# Interface edits in a minibinder against glutaredoxin

The target is glutaredoxin from Pseudomonadota.

Target sequence: MTGVVIYSSDWCPYCMRAKQLLASKGVDYEEIRVDGEPAIRAEMTRKAGRTSVPQIWIGSTHVGGCDDLYALERAGKLDALLQNPA

Starting binder sequence: SRLSDAEARRVFAERLRRLMGRDDPAELERYAARLHLELYANNGGRQPTRREAERWIDMFYEIKRAEMAAR

Co-folded model of the target and the binder:
């Protein structure tokens, strides 16, 4: 079971782009919206060490944000991580 | 070179007006404020430069335009 989680905002274009990549891979990701939810953004910040969205986990691996996700794809490593999350 | 709050929101509001075909000033201002808030958060709590603001809204506009065209 692939546990993909993305913290996102409807007002962040990087979140939209990250979800497009995940959707293109056929991933059934869990989206956690931070809009109007300061407690949720605080929890994301504690887990990720960053205040910005998106923040993405694949299994227990903190991938990072949109740029980090696309970097994995460009390196040819995203598919393997999605299939074998740690 | 960093934009003031008013300058950033003006950039966002003008592009939203063109993209969405909306001319309700209060609605445009609310949407612009939300876009600005998320850019501010993504910019480490610093006001954006003009390039940062333009990139932010251009990406948002590109994606929203594609969504509307698919309808």
């Amino acid at each position: 079971m692939t546990g993909v989680v993305i913290y996102s905002s409807d007002w962040c274009p990087y979140c939209m782009r990250a979800k497009q990549l995940l959707a293109s891979k056929g991933v059934d990701y869990e989206e956690i919206r931070v809009d109007g939810e300061p407690a949720i953004r605080a929890e994301m910040t504690r887990k990720a060490g960053r205040t910005s969205v998106p923040q993405i986990w694949i299994g227990s691996t903190h991938v990072g944000g949109c740029d980090d996700l696309y970097a994995l794809e460009r390196a040819g490593k995203l598919d393997a991580l999605l299939q074998n999350p740690a | 070179s960093r934009l003031s709050d008013a300058e950033a929101r003006r950039v966002f509001a003008e592009r939203l007006r063109r993209l969405m075909g909306r001319d309700d000033p209060a609605e445009l201002e609310r949407y612009a404020a939300r876009l600005h808030l998320e850019l501010y958060a993504n910019n480490g709590g610093r006001q954006p430069t003009r390039r940062e603001a333009e990139r932010w809204i251009d990406m948002f506009y590109e994606i929203k335009r594609a969504e509307m065209a698919a309808r």

All structures and outcomes described here are model predictions, and none comes from an experiment.

## Round 1: F60K

F60K is predicted to weaken binding severely. In helix 3 of the binder, Phe60 rests against target Trp11, Pro13 and Met16, whereas the lysine variant cannot be placed with confidence. A charged side chain probably suits this nonpolar patch poorly. The starting design remains the template, the best design so far, against which the next edit is made and judged.

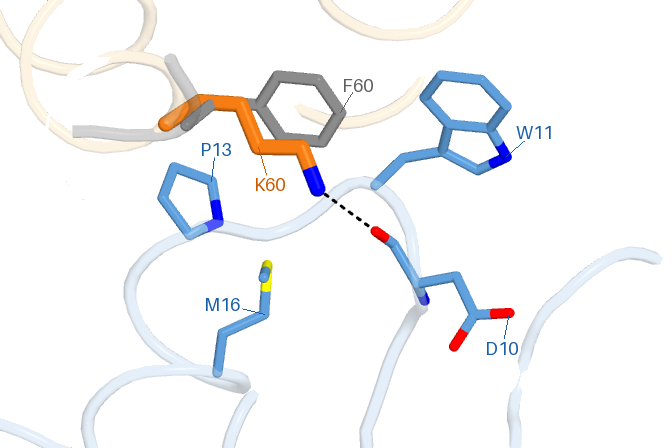
F60K near target Asp10, Trp11, Pro13 and Met16, with the old side chain in gray, the new one in orange and target residues in blue. These views use one predicted model apiece and draw its polar contacts as dashes; the text counts only contacts that most of the models share.

## Round 2: N42L

N42L is expected to hurt. Binder Asn42, in helix 2, forms a hydrogen bond to the backbone of target Val53. A leucine side chain cannot make that bond, but the variant has no reliable modelled pose, so the cause is uncertain.

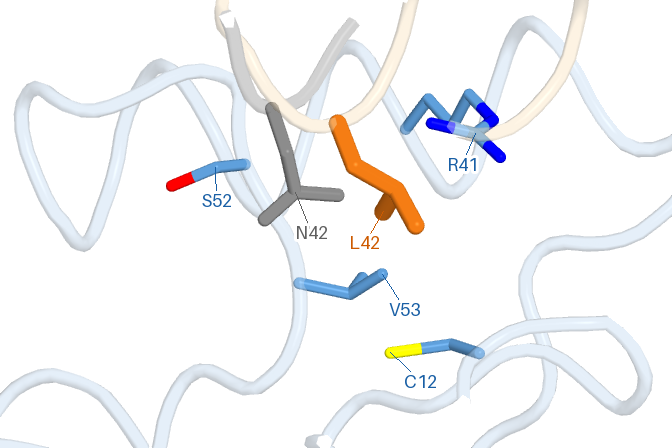
N42L beside target Cys12, Arg41, Ser52 and Val53.

## Round 3: A41Y

A41Y is predicted to boost binding and joins the template. Binder Ala41, in helix 2, only grazes target Arg41, Thr51 and Ser52, while tyrosine packs against all three. The larger side chain appears to fill space that alanine leaves open.

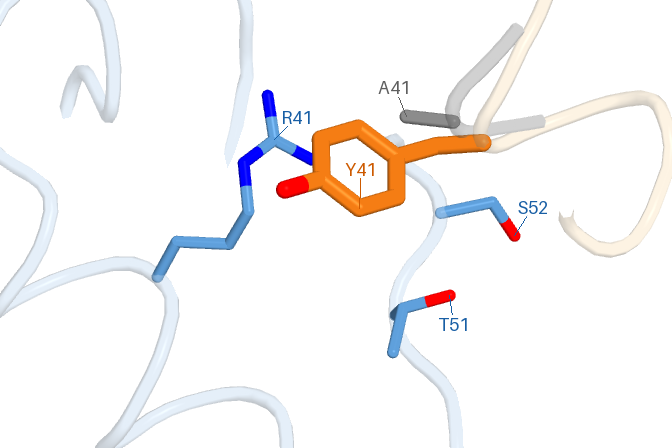
A41Y with target Arg41, Thr51 and Ser52.

## Round 4: N42H

N42H leaves predicted binding about the same, and the template keeps Asn42. Histidine trades the hydrogen bond to the target's Val53 backbone for contact with target Tyr14. The two interactions may be of similar value.

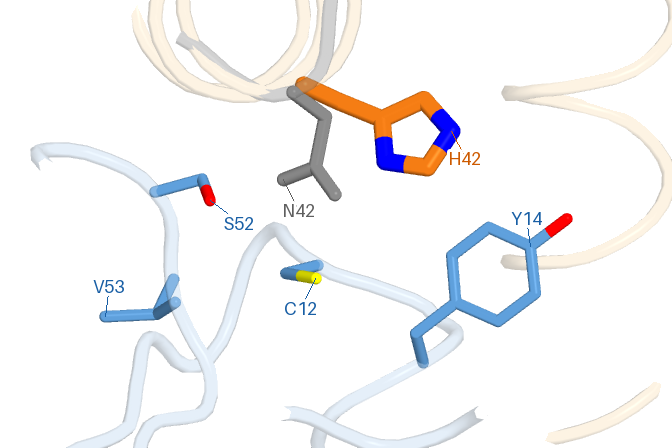
N42H near target Cys12, Tyr14, Ser52 and Val53.

## Round 5: W56I/I63E

W56I/I63E, both in helix 3, comes out far behind in the prediction. Binder Trp56 covers target Cys12, Pro13 and Tyr14, and isoleucine no longer reaches Cys12. Unlike Ile63, binder Glu63 misses target Pro13, though it keeps Met16 and Arg17 and adds a hydrogen bond to Gln20. Elsewhere, binder Tyr41 loses target Ser52, and binder Asn42 loses its backbone hydrogen bond. Reduced nonpolar packing is a plausible cause, but neither edit can be blamed alone.

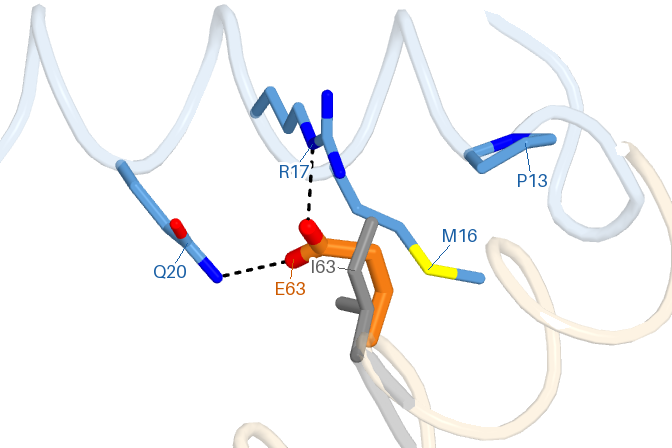
I63E with target Pro13, Met16, Arg17 and Gln20.

## Round 6: Y31M

Y31M is predicted to strengthen binding and is carried forward. At this helix 2 position, tyrosine and methionine both lie against target Trp11, so the contacts do not explain the gain. Flexible methionine may fit the indole ring more closely.

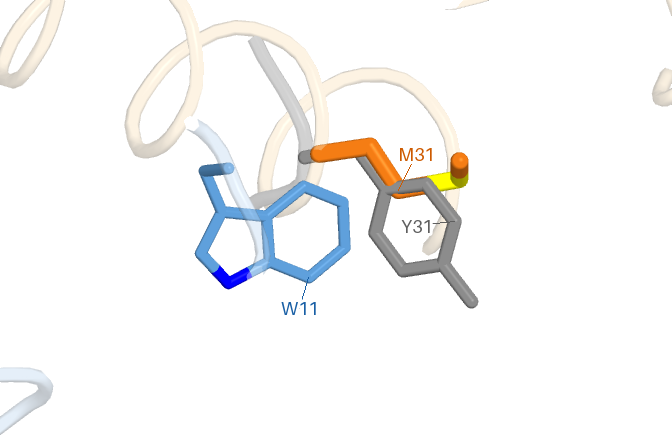
Y31M beside target Trp11.

## Round 7: Y41R

Y41R is predicted to diminish binding, so the template retains tyrosine. The binder's new arginine still touches the target's own Arg41 but gives up target Thr51 and Ser52. Both the lost packing and the closeness of two positive charges probably contribute.

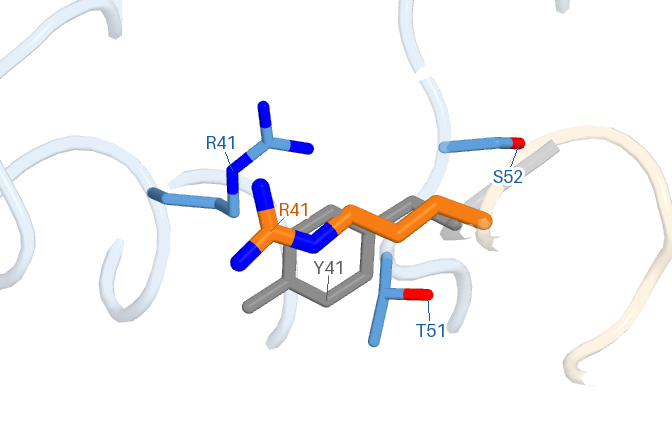
Binder edit Y41R with target Arg41, Thr51 and Ser52.

## Round 8: L35Y

With L35Y, in helix 2, the design falls behind the template in the prediction. Either side chain contacts target Trp11. Hydrogen bonds appear from binder Trp56 to the target's Trp11 backbone and from binder Glu67 to target Gln20, while binder Asn42 loses its bond to target Val53. These exchanges do not clearly explain the result, although the bulkier ring may disturb the fit.

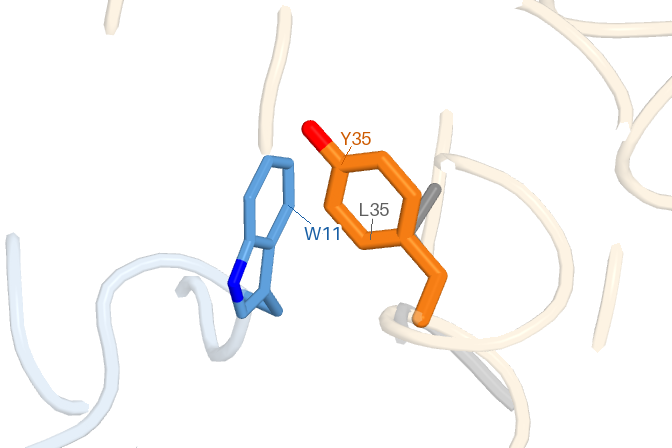
L35Y next to target Trp11.

## Round 9: Y41I

Y41I comes out about level in the prediction, and Tyr41 stays. Isoleucine preserves the contacts with target Arg41, Thr51 and Ser52, while binder Asn42 exchanges its backbone hydrogen bond for contact with target Tyr14. This suggests that uncharged bulk matters more than an aromatic ring at binder position 41.

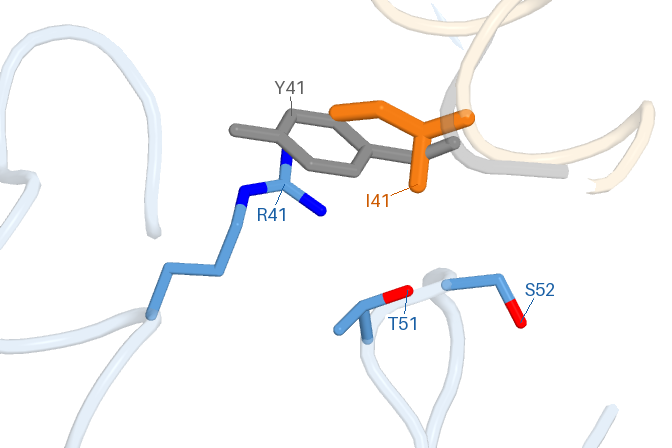
Y41I near target Arg41, Thr51 and Ser52.

## Round 10: N42Y/W56V

N42Y/W56V is expected to hurt greatly. In place of the bond to target Val53, binder Tyr42 meets target Tyr14 and hydrogen-bonds to target Asp67. Binder Met59 also picks up target Arg17. Binder Val56, however, keeps only target Pro13, losing Cys12 and Tyr14. Both variants that shrink Trp56 fare very poorly, which suggests a role for its large ring, although neither isolates that edit.

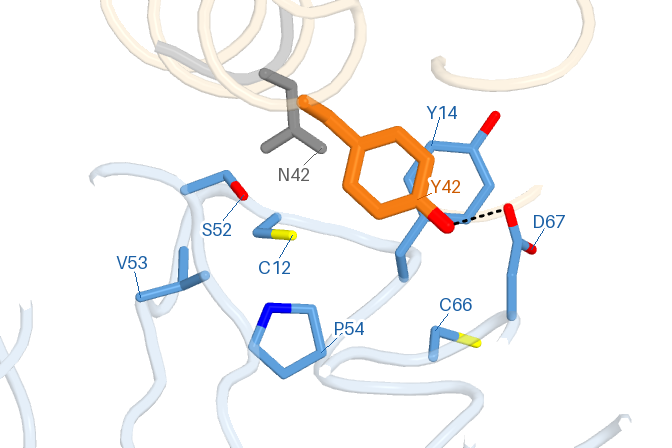
N42Y among target Cys12, Tyr14, Ser52, Val53, Pro54, Cys66 and Asp67.

## Round 11: M59N

M59N has little predicted effect and is not adopted. Binder Met59, in helix 3, touches target Pro13 and Tyr14, while asparagine reaches only Pro13. The Tyr14 contact from this position seems dispensable.

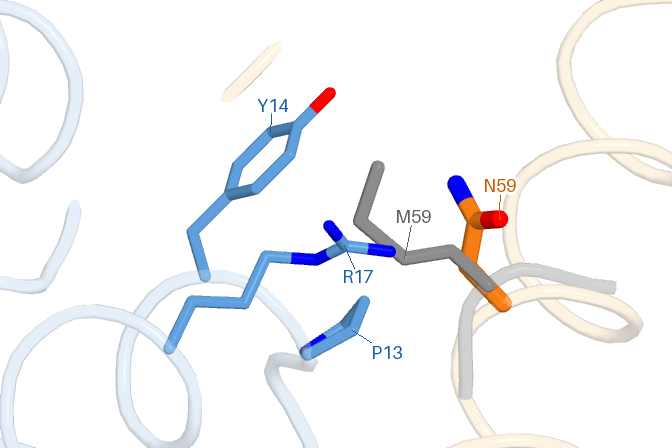
M59N with target Pro13, Tyr14 and Arg17.

## Round 12: E38R

The charge reversal E38R is predicted to weaken binding. Binder Glu38, in helix 2, sits against target Ser9 and Trp11 and forms a salt bridge with target Arg41, despite lying near the target's negatively charged Asp35. Arginine keeps Trp11 and hydrogen-bonds to target Ser9 and the Asp10 backbone, but the salt bridge disappears and the binder shifts.

Binder Tyr41 gains hydrogen bonds to the backbones of target Val34 and Gly36, and its own backbone bonds to target Arg41. Meanwhile, binder Met31, Arg34 and Leu35 all leave target Trp11. The new bonds apparently fail to repay these losses, and the template keeps Glu38.

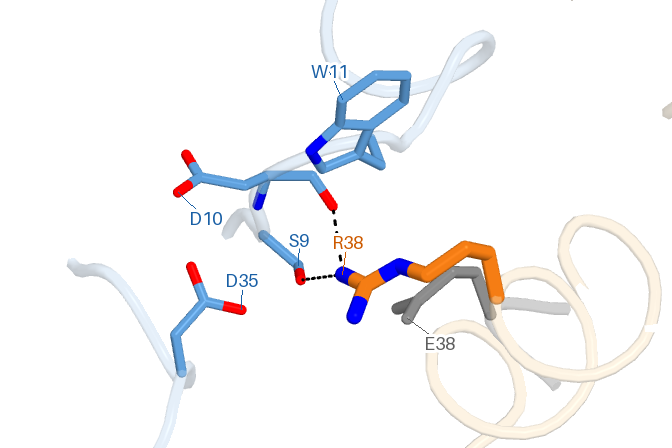
E38R near target Ser9, Asp10, Trp11 and Asp35, with the old binder superimposed on the new pose.

## Round 13: R34G/F60W

R34G/F60W comes out ahead in the prediction, and both edits enter the template. In helix 2, glycine gives up most of binder Arg34's contact with target Trp11. Binder Phe60 touches target Trp11 and Met16 in the preceding template, whereas Trp60 lies against Trp11 and Pro13 and hydrogen-bonds to the target's Asp10 backbone. Binder Trp56 gains a bond to the Trp11 backbone, and binder Asn42 moves from target Val53 to Tyr14.

Tryptophan may suit position 60 because it combines aromatic packing with a hydrogen bond donor, but the gain cannot be assigned to either edit alone.

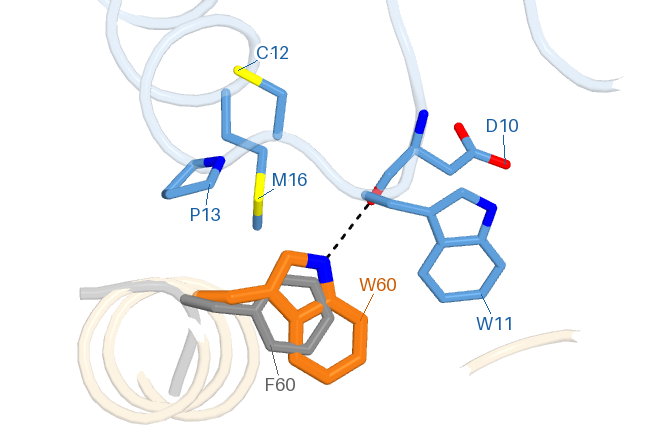
F60W with target Asp10, Trp11, Cys12, Pro13 and Met16.

## Round 14: K64F

K64F is expected neither to help nor to hurt, so Lys64 remains in helix 3. The lysine leans on target Met16, which phenylalanine only brushes. This contact probably contributes little.

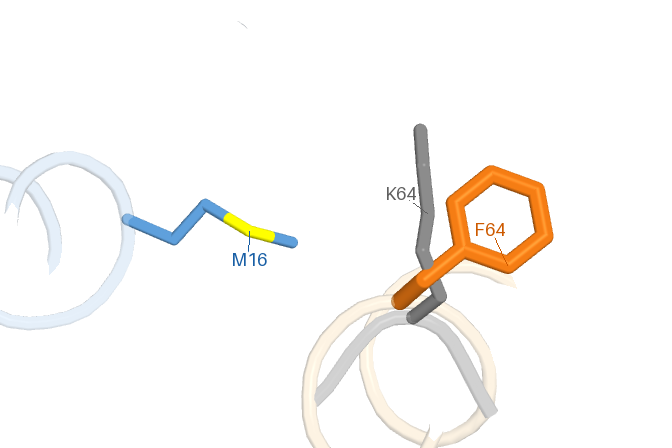
K64F beside target Met16.

## Round 15: E67V

Predicted binding is essentially unchanged by E67V, and the template stands. Binder Glu67, in helix 3, makes only glancing contact with target Met16 and Gln20, and valine just skims Gln20. The position seems too peripheral for this change to matter.

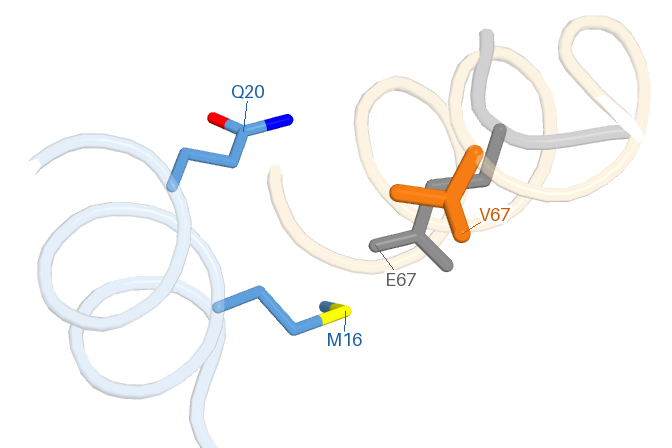
E67V near target Met16 and Gln20.

## Round 16: E38W

E38W is predicted to diminish binding sharply. Tryptophan cannot reproduce binder Glu38's salt bridge with target Arg41 and may be too large for the space beside target Ser9 and Trp11. No dependable pose emerges to confirm this, but both replacements of Glu38 are consistent with a useful salt bridge.

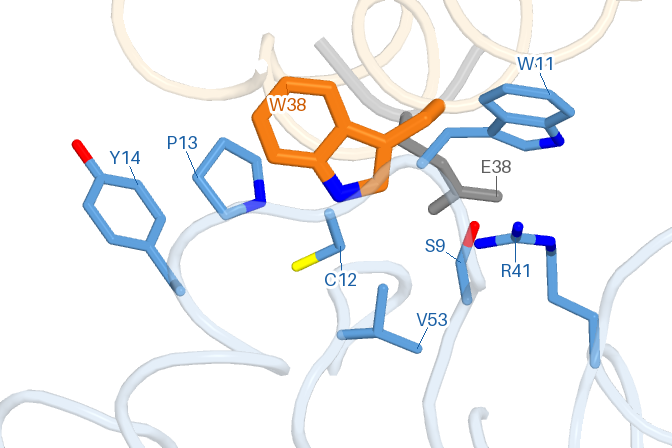
E38W among target Ser9, Trp11, Cys12, Pro13, Tyr14, Arg41 and Val53.

## Round 17: I63Q

I63Q roughly ties with the template in the prediction and is not carried forward. Glutamine retains target Pro13 and Met16, drops Arg17 and hydrogen-bonds to Gln20. Binder Glu67 also replaces Lys64 against target Met16. Position 63 thus appears to tolerate a neutral polar side chain that preserves most of the packing.

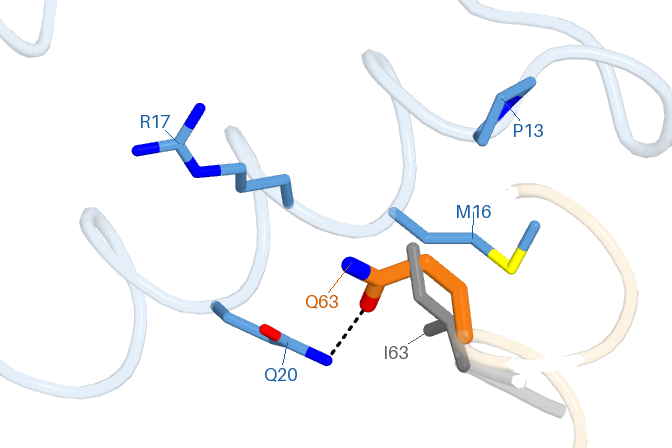
I63Q with target Pro13, Met16, Arg17 and Gln20.

## Round 18: Y41S

Y41S is expected to hurt, and the template keeps Tyr41. Serine contacts target Ser52 but falls short of target Arg41 and Thr51. Like alanine, it is probably too small to span this site.

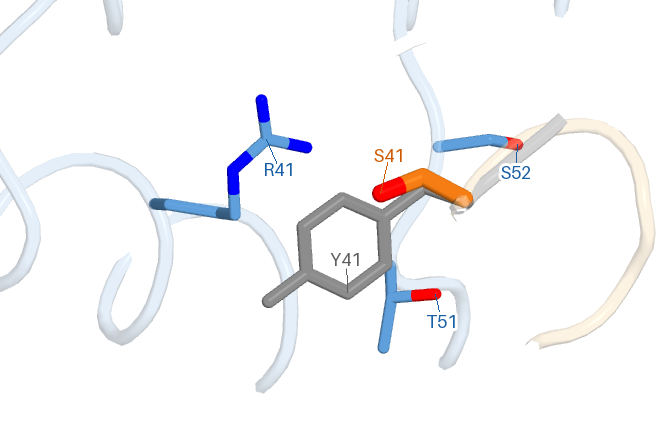
Y41S beside target Arg41, Thr51 and Ser52.

## Final design and target preferences

The best design carries Y31M/R34G/A41Y/F60W. It comes out far ahead of the starting binder in the prediction, and its interface is modelled with confidence.

Final binder sequence: SRLSDAEARRVFAERLRRLMGRDDPAELERMAAGLHLELYYNNGGRQPTRREAERWIDMWYEIKRAEMAAR

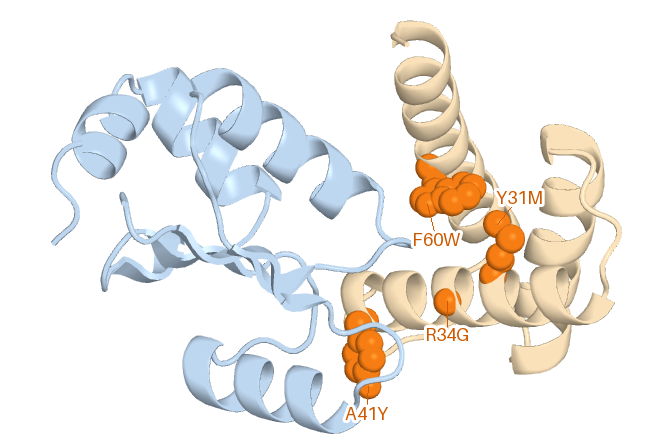
The final complex, with the target in pale blue, the binder in pale orange and side chains that differ from the start as orange spheres.

The predictions favor a binder that covers the target surface from Trp11 to Tyr14 with nonpolar side chains. On binder helix 3, Trp56 and Trp60 supply broad rings and hydrogen bonds to the target backbone, although the evidence for each comes from paired edits. On helix 2, Met31 and Leu35 lie against target Trp11, and each is preferred to tyrosine. Binder Glu38 supplies a negative charge for target Arg41, and binder position 41 favors a bulky, uncharged residue such as tyrosine or isoleucine.

Other binder positions allow more freedom. Position 42 accepts asparagine or histidine, and its bond to target Val53 is not essential. Glycine at 34 is compatible with Trp60, and Asn59, Gln63, Phe64 and Val67 each make little predicted difference.

The predictions argue against lysine at binder position 60, arginine or tryptophan at 38, a small or positive residue at 41, and leucine at 42. They also disfavor a smaller side chain at 56, at least alongside Glu63 or Tyr42.